# Nanobody substitutions against a DNA ligase D phosphoesterase domain

The target was the DNA ligase D 3'-phosphoesterase domain-containing protein from Methanothrix.

Target sequence: MNPDALKSYQEKRNFAVTSEPNPPKIADKRANSGSQIFVVQEHHSRQLHYDFRLEVDGVLKSWAVPKGPSMNPKDKRLAVQTEDHPIEYASFEGTIPEGEYGAGTVAIWDRGIYQNLSNKDGQEISLSQALKGGHASFWLKGKRLQGGFALTRTPRGWLLVKMRDEKAES

Starting nanobody, numbered sequentially along the chain: DVQLVESGGGVVQPGGSLRLSCVASGYTSPILLMGWYRQAPGKEREKVAHIFSNGNTYYADSAKGRFTISRDESKNTVYLQMNSLRPEDTAAYYCRAVLYRGFKEYWGQGTLVTVSS

Folding the sequences together gives this model.
Amino acid sequence: MNPDALKSYQEKRNFAVTSEPNPPKIADKRANSGSQIFVVQEHHSRQLHYDFRLEVDGVLKSWAVPKGPSMNPKDKRLAVQTEDHPIEYASFEGTIPEGEYGAGTVAIWDRGIYQNLSNKDGQEISLSQALKGGHASFWLKGKRLQGGFALTRTPRGWLLVKMRDEKAES
Amino acid sequence: DVQLVESGGGVVQPGGSLRLSCVASGYTSPILLMGWYRQAPGKEREKVAHIFSNGNTYYADSAKGRFTISRDESKNTVYLQMNSLRPEDTAAYYCRAVLYRGFKEYWGQGTLVTVSS
């Protein structure tokens, strides 16, 4: 686990209010299982959109994808980065009250694990470093989404694109 | 300004039951989830269970089948019903809440559970 990402997540918490033990450390059982998760949540509010989330350094890095992810490499899906979510949110389904951030009904559309494929100058880099650099690639192992995907920052926002591999659809 | 107050801990014999309560107050955004964590002496804190505002629950493997997390109707109080208690359940039990706004996280001070003959 990247300690900088965990420290950043913990710094968003109000430790001065909650008291001891402080800072709390939560055992990461999934680190011993070798899994990093992704989830795609279908969000129904006034308009349908999808939330694509990747576990990175103990949080869910998140993007709103209005048209949803695609298995077709020709589809360039706009992805608008949103606030990091707590890991627990990956299993959330149900209705978020009106007046709250993300109000509407949420359902899990896909979930699974992923493998980081990100690389710079021939060397593997962490997904966190790749995202900071504006290009991350990963292999998804979900029920709907399988194979290589990339997130690429552009002047208009991020694009979520399926790589041309054996899992691709046309 | 957000406070979580646990209660219901105590000493119980193996096979016994306890019900923990955690009351949240002072929050200015609705609560997204509440949960229970525990820490035995010399060990790291581990999750026991959590419950979302919509009622969806999660249980760690060590808790499945023996513990039940629930909430009151006002959604500011969470309970952990612990049945078939074992000596290895001995720990300080901490309540955690995460609010919708900013996903701010808060912890209680803990309540001690001791399972011994």

All structures were computed, and every change in binding reflects a model's assessment of the interface, not a measurement.

## CDR2 and CDR3

The first step changed the nanobody's histidine 50 to tyrosine, at a CDR2 position resting against the target's Glu88. Predicted affinity stayed about level, and the starting sequence remained the working design. Tyr50 also lay against Glu88, but the pose shifted and the binder's Lys47 lost its salt bridge to that glutamate. The larger ring seemed to offer no net gain.

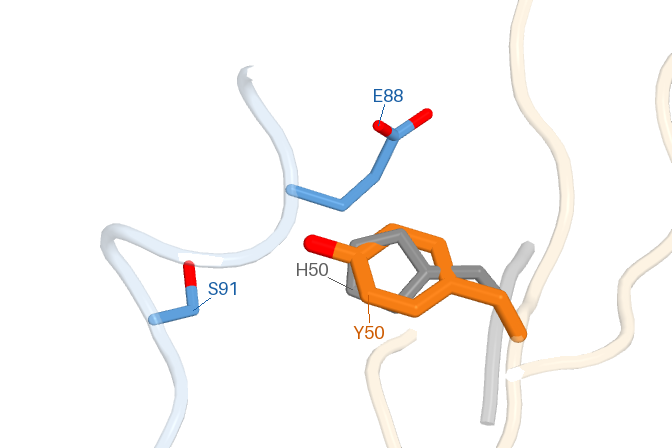
Histidine 50 to tyrosine near target Glu88 and Ser91, with the old side chain in gray, the new one in orange and target residues in blue. Dashes in these pictures mark polar contacts in a single prediction; only those that persist from model to model count as bonds in the text.

Next came lysine 104 to aspartate, at a CDR3 position with no consistent target contact. The variant was a far poorer predicted binder and was set aside. It could not be placed reliably on the target. The contacts did not explain this, though reversing the charge may have been costly beside a surface rich in glutamates.

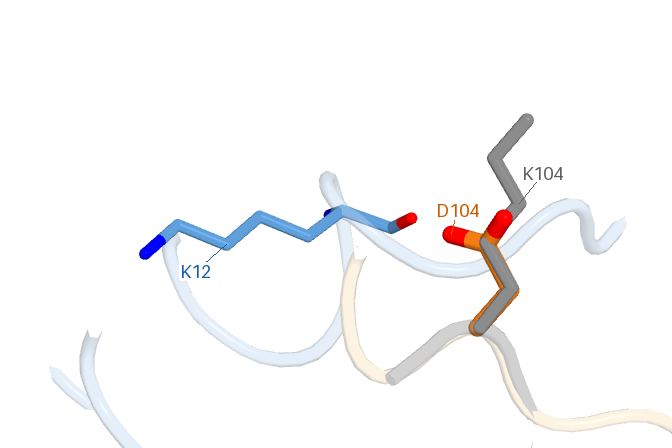
Lysine 104 to aspartate, overlaid on the earlier pose, near target Lys12.

Tyrosine 100 to serine removed a CDR3 ring that lay against the target's Ile96 and Glu100. The modelled interaction got weaker, so tyrosine stayed. No dependable pose emerged, probably because serine was too short to cover the nonpolar surface of Ile96.

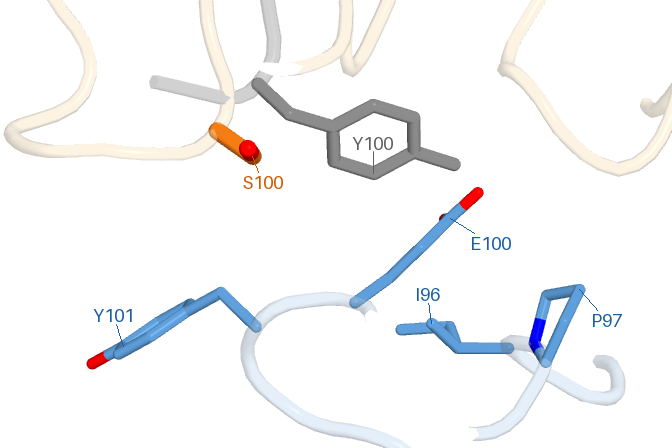
Tyrosine 100 to serine, with target Ile96, Pro97, Glu100 and Tyr101.

Glycine 102 to leucine added bulk where CDR3 only grazed the target's Glu83. Predicted affinity decreased, and the substitution was dropped. The variant's placement was uncertain. Leucine may have crowded Glu83 or hindered a backbone turn that glycine makes easily.

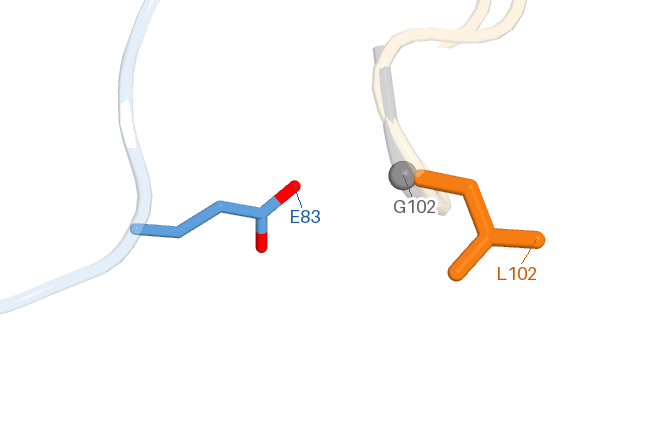
Glycine 102 to leucine, superimposed on the earlier pose, beside target Glu83.

## Facing the target from Glu83 to Glu100

In CDR1, leucine 32 to isoleucine altered a side chain nestled against Tyr89 of the target. The modelled interaction became much weaker, and leucine was retained. The model found no convincing arrangement for the complex. Since the two residues are equally large and similarly hydrophobic, shape was the likely issue: isoleucine branches closer to the backbone.

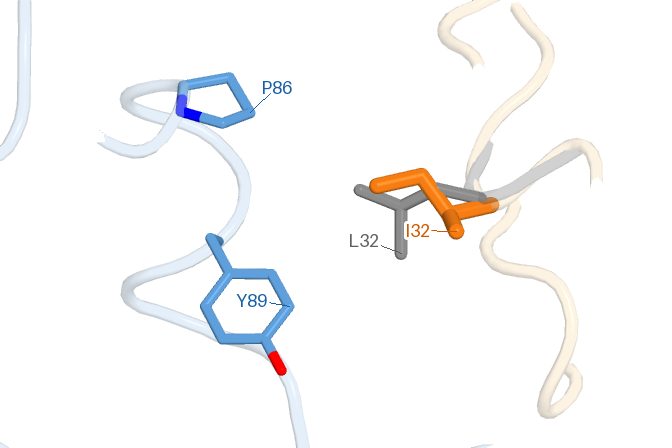
Leucine 32 to isoleucine, laid onto the earlier pose, with target Pro86 and Tyr89.

Asparagine 54 to leucine followed in CDR2, where the asparagine touched the target's Phe92 and hydrogen-bonded to the backbone of Glu93. This gave a poorer predicted binder, which was not kept. Its pose was unresolved. Leucine's side chain cannot form hydrogen bonds, so it probably suited that exposed backbone less well.

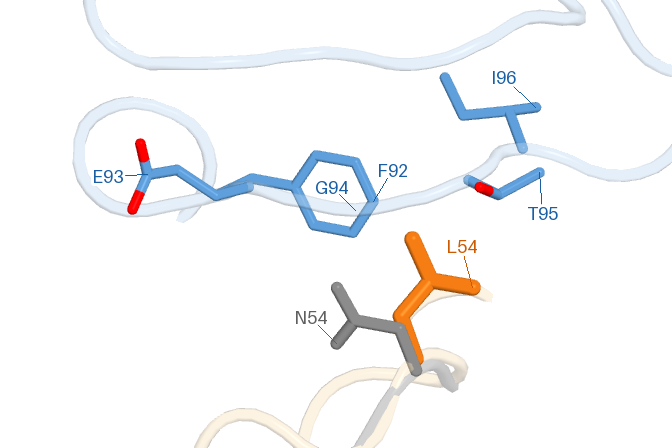
Asparagine 54 to leucine, overlaid on the earlier pose, alongside target Phe92 through Ile96.

Phenylalanine 103 to glutamate replaced a CDR3 ring that sat across the target's Glu83, His85 and Pro86. Predicted affinity fell sharply, and the working design was unchanged. No reliable binding mode remained. The substitution likely both removed a broad packing surface and brought a negative charge up to Glu83.

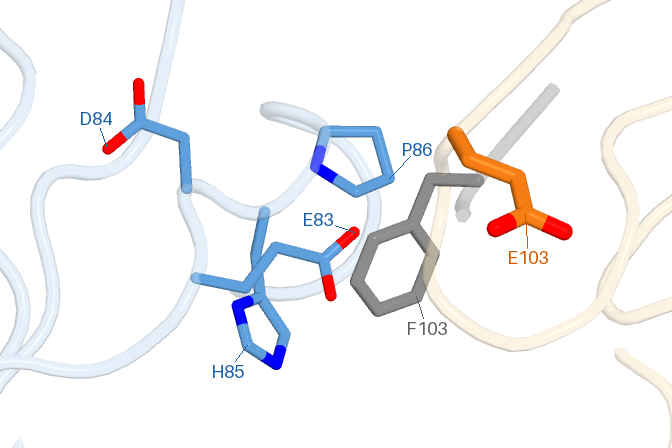
Phenylalanine 103 to glutamate, placed on the earlier pose, with target Glu83, Asp84, His85 and Pro86.

Back in CDR1, proline 30 to tyrosine changed a residue touching the target's Glu100. The modelled interaction was about as strong as before, and proline stayed. In a shifted pose, Tyr30 contacted Pro97 and Glu100, and its backbone hydrogen-bonded to the latter. The binder's Tyr100 gained a hydrogen bond to the backbone of target Tyr101, while the binder's Asn56 lost its bond to the Glu93 backbone. The gains and the loss may have cancelled.

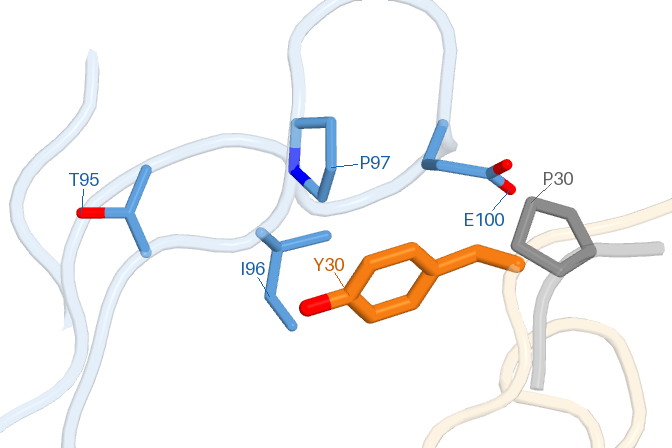
Proline 30 to tyrosine, with target Thr95, Ile96, Pro97 and Glu100.

## The flanks of CDR3

Lysine 104 to asparagine put a neutral residue at the binder position that lacked a regular target partner. Predicted affinity decreased, so lysine remained. The pose was again doubtful, and direct contacts offered no explanation. A milder loss than with aspartate was consistent with a preference for positive charge, although an effect on loop shape was also possible.

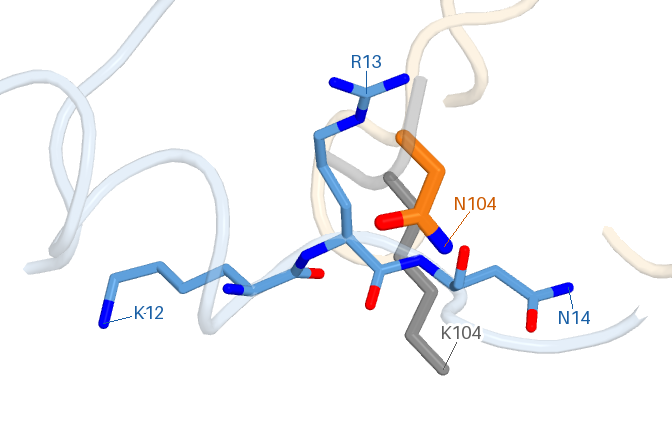
Lysine 104 to asparagine near target Lys12, Arg13 and Asn14.

At the base of CDR3, arginine 96 to tyrosine replaced a salt-bridge partner of the target's Glu88. The result was a much poorer predicted binder, and it was discarded. The model could not settle on a pose. Tyrosine offered bulk and a hydroxyl, but presumably could not make up for the missing charge.

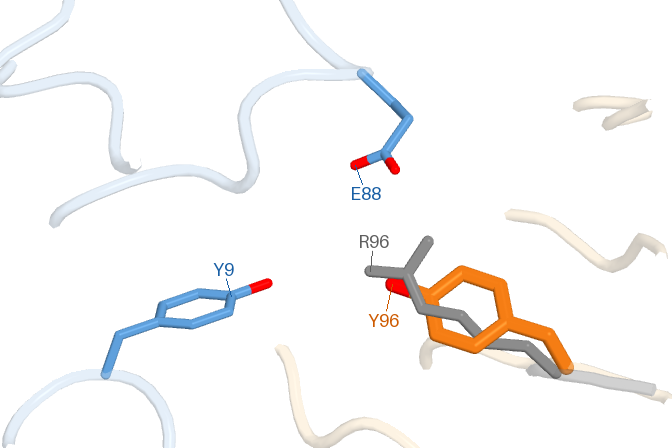
Arginine 96 to tyrosine, superimposed on the earlier pose, with target Tyr9 and Glu88.

Arginine 96 to asparagine exchanged the same Glu88 partner for a small polar residue. The modelled interaction weakened greatly, and arginine was kept. This variant also lacked a trustworthy pose. Similar losses with a large and a small neutral side chain suggested that the salt bridge itself mattered.

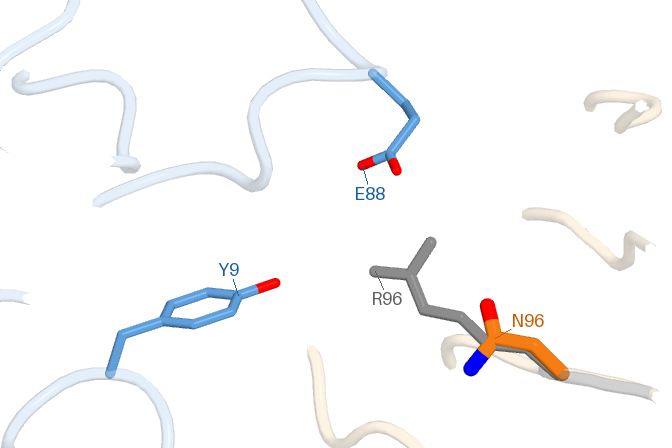
Arginine 96 to asparagine, laid onto the earlier pose, with target Tyr9 and Glu88.

Tyrosine 106 to serine trimmed a ring at the end of CDR3 that leaned on the target's Thr18. Predicted affinity was essentially unchanged, and the substitution was not adopted. The pose moved, and Ser106 had no lasting contact with the target. The Thr18 contact therefore appeared to contribute little.

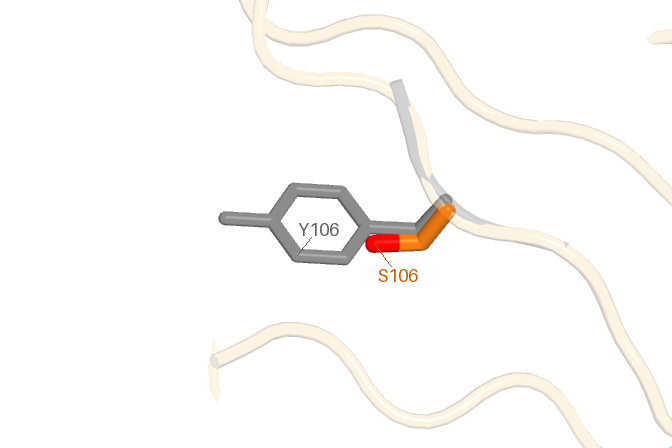
Tyrosine 106 to serine, with the old binder laid onto the new pose and no target residue close enough to draw.

## Around the target's Phe92 and Glu100

Proline 30 to histidine returned to the CDR1 residue lying against the target's Glu100. This variant was a better predicted binder and became the working design. Like tyrosine, His30 touched Pro97 and Glu100 and hydrogen-bonded to Glu100 through its backbone, which proline cannot do as a donor. Unlike tyrosine, it also bonded to Glu100 through its side chain, plausibly the deciding difference. The pose shifted as well, bringing the binder's framework Glu44 against target Ala27.

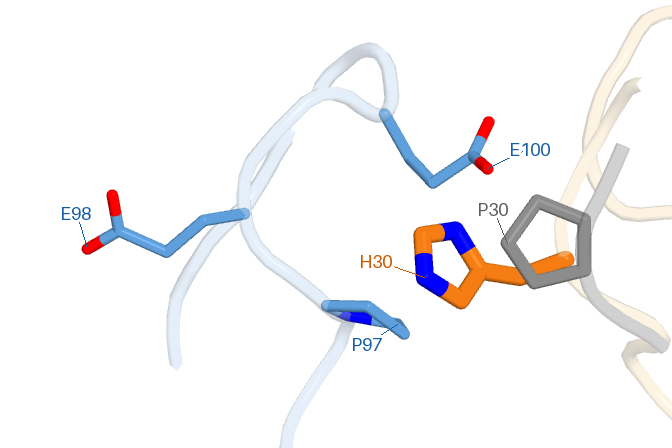
Proline 30 to histidine, with target Pro97, Glu98 and Glu100.

With His30 in place, tyrosine 100 to valine shortened a binder side chain that now touched the target's Ile96, Pro97 and Glu100. Predicted affinity went down, and the variant was left behind. In an altered pose, Val100 gave up those contacts and met target Tyr101 instead. Together with the serine result, this suggested that the position needed reach and area, not just hydrophobicity.

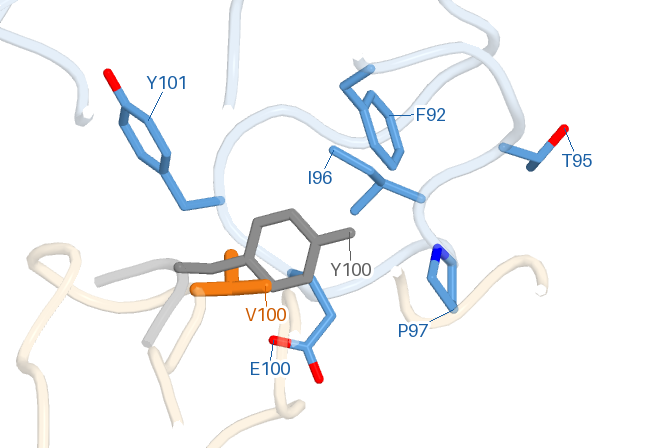
Tyrosine 100 to valine, with target Phe92, Thr95, Ile96, Pro97, Glu100 and Tyr101.

Asparagine 54 to histidine changed the CDR2 residue whose remaining contact was its hydrogen bond to the target's Glu93 backbone. The modelled interaction got weaker, so asparagine stayed. His54 preserved the bond and added packing against Phe92 as the pose shifted, so the contacts did not account for the loss. Leucine and histidine are both bulkier than asparagine, and perhaps the site favored a compact polar residue.

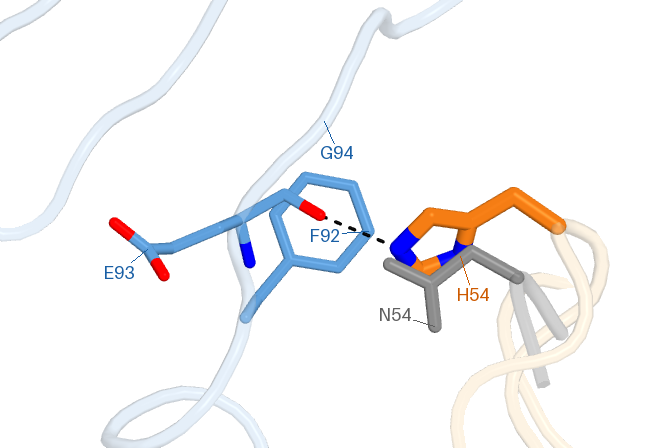
Asparagine 54 to histidine beside target Phe92, Glu93 and Gly94.

Nearby in CDR2, phenylalanine 52 to histidine altered a ring in contact with the target's Glu88 and Phe92. Predicted affinity dropped steeply, and phenylalanine was retained. The complex had no well-defined pose. The more polar imidazole was probably a poor partner for the hydrophobic face of Phe92.

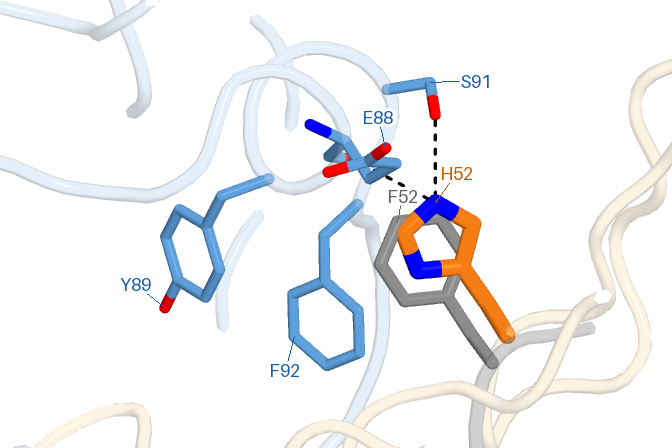
Phenylalanine 52 to histidine, with target Glu88, Tyr89, Ser91 and Phe92.

Tyrosine 100 to tryptophan enlarged the CDR3 ring lying over the target's Ile96, Pro97 and Glu100. The modelled interaction became much stronger, and this variant, carrying His30 and Trp100, took over as the working design. With a shift in pose, Trp100 kept those contacts and extended to Tyr89 and Phe92. The indole apparently covered a nonpolar patch that tyrosine had only partly filled, in keeping with the losses from smaller residues.

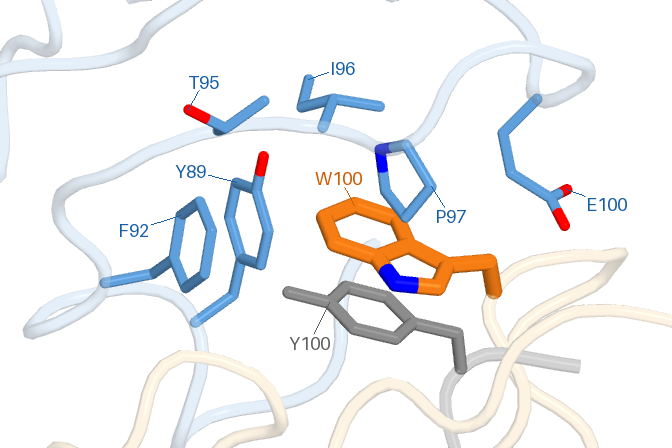
Tyrosine 100 to tryptophan, with target Tyr89, Phe92, Thr95, Ile96, Pro97 and Glu100.

Phenylalanine 52 to isoleucine put an aliphatic residue where the CDR2 ring met the target's Glu88 and Phe92. Predicted affinity held roughly steady, and the working design kept phenylalanine. Ile52 touched Phe92 but not Glu88, while the binder's Asn54 gained contact with Phe92 and Leu32 lost it. Hydrophobicity seemed to matter more here than a ring, although histidine had been tested before Trp100 was present.

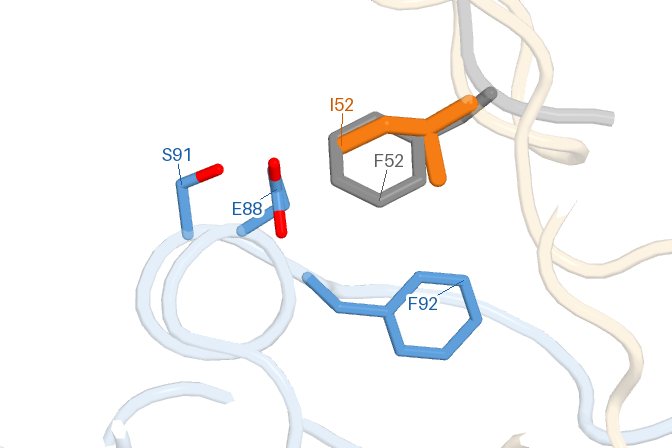
Phenylalanine 52 to isoleucine, with the old binder laid onto the new pose, near target Glu88, Ser91 and Phe92.

## The resulting complex

The best design combined proline 30 to histidine with tyrosine 100 to tryptophan. It was a far better predicted binder than the starting nanobody, though its interface was modelled with only moderate confidence.

Final sequence: DVQLVESGGGVVQPGGSLRLSCVASGYTSHILLMGWYRQAPGKEREKVAHIFSNGNTYYADSAKGRFTISRDESKNTVYLQMNSLRPEDTAAYYCRAVLWRGFKEYWGQGTLVTVSS

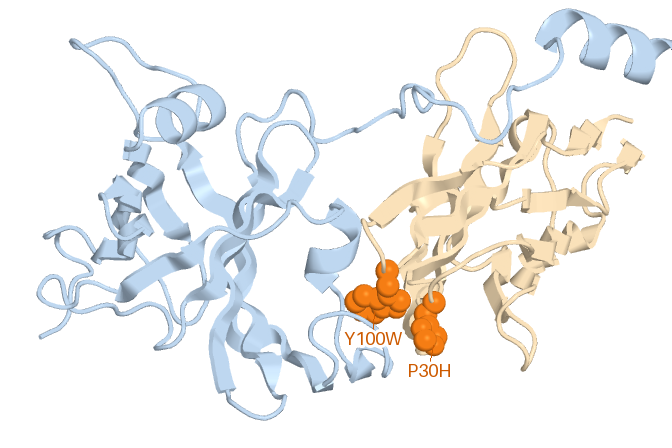
The whole final complex, with the target in pale blue, the binder in pale orange and the side chains that differ from the start as orange spheres.

## What the target wants from a binder

The predictions favored broad nonpolar coverage of the target's Tyr89, Phe92, Ile96 and Pro97. On the binder, that meant tryptophan at 100, leucine at 32 and a hydrophobic residue at 52, either phenylalanine or isoleucine. Phe103 supplied a further ring against the target's Glu83, His85 and Pro86.

Among the polar contacts, the predictions favored the binder's Arg96 paired with target Glu88, His30 hydrogen-bonded to Glu100, and a compact Asn54 at the Glu93 backbone. In the final model, the binder's Tyr37 and Lys47 also engaged Glu88, while Glu44, Arg45 and Trp107 met the target's loop from Pro24 to Ala27, but none of these framework residues was varied.

The predictions argued against neutral residues at binder position 96, small ones at 100, bulkier ones at 54, isoleucine at 32, histidine at 52, leucine at 102 and glutamate at 103. They also favored keeping Lys104, despite its lack of a steady contact. Positions 50 and 106 each tolerated the substitution tried, with no predicted gain.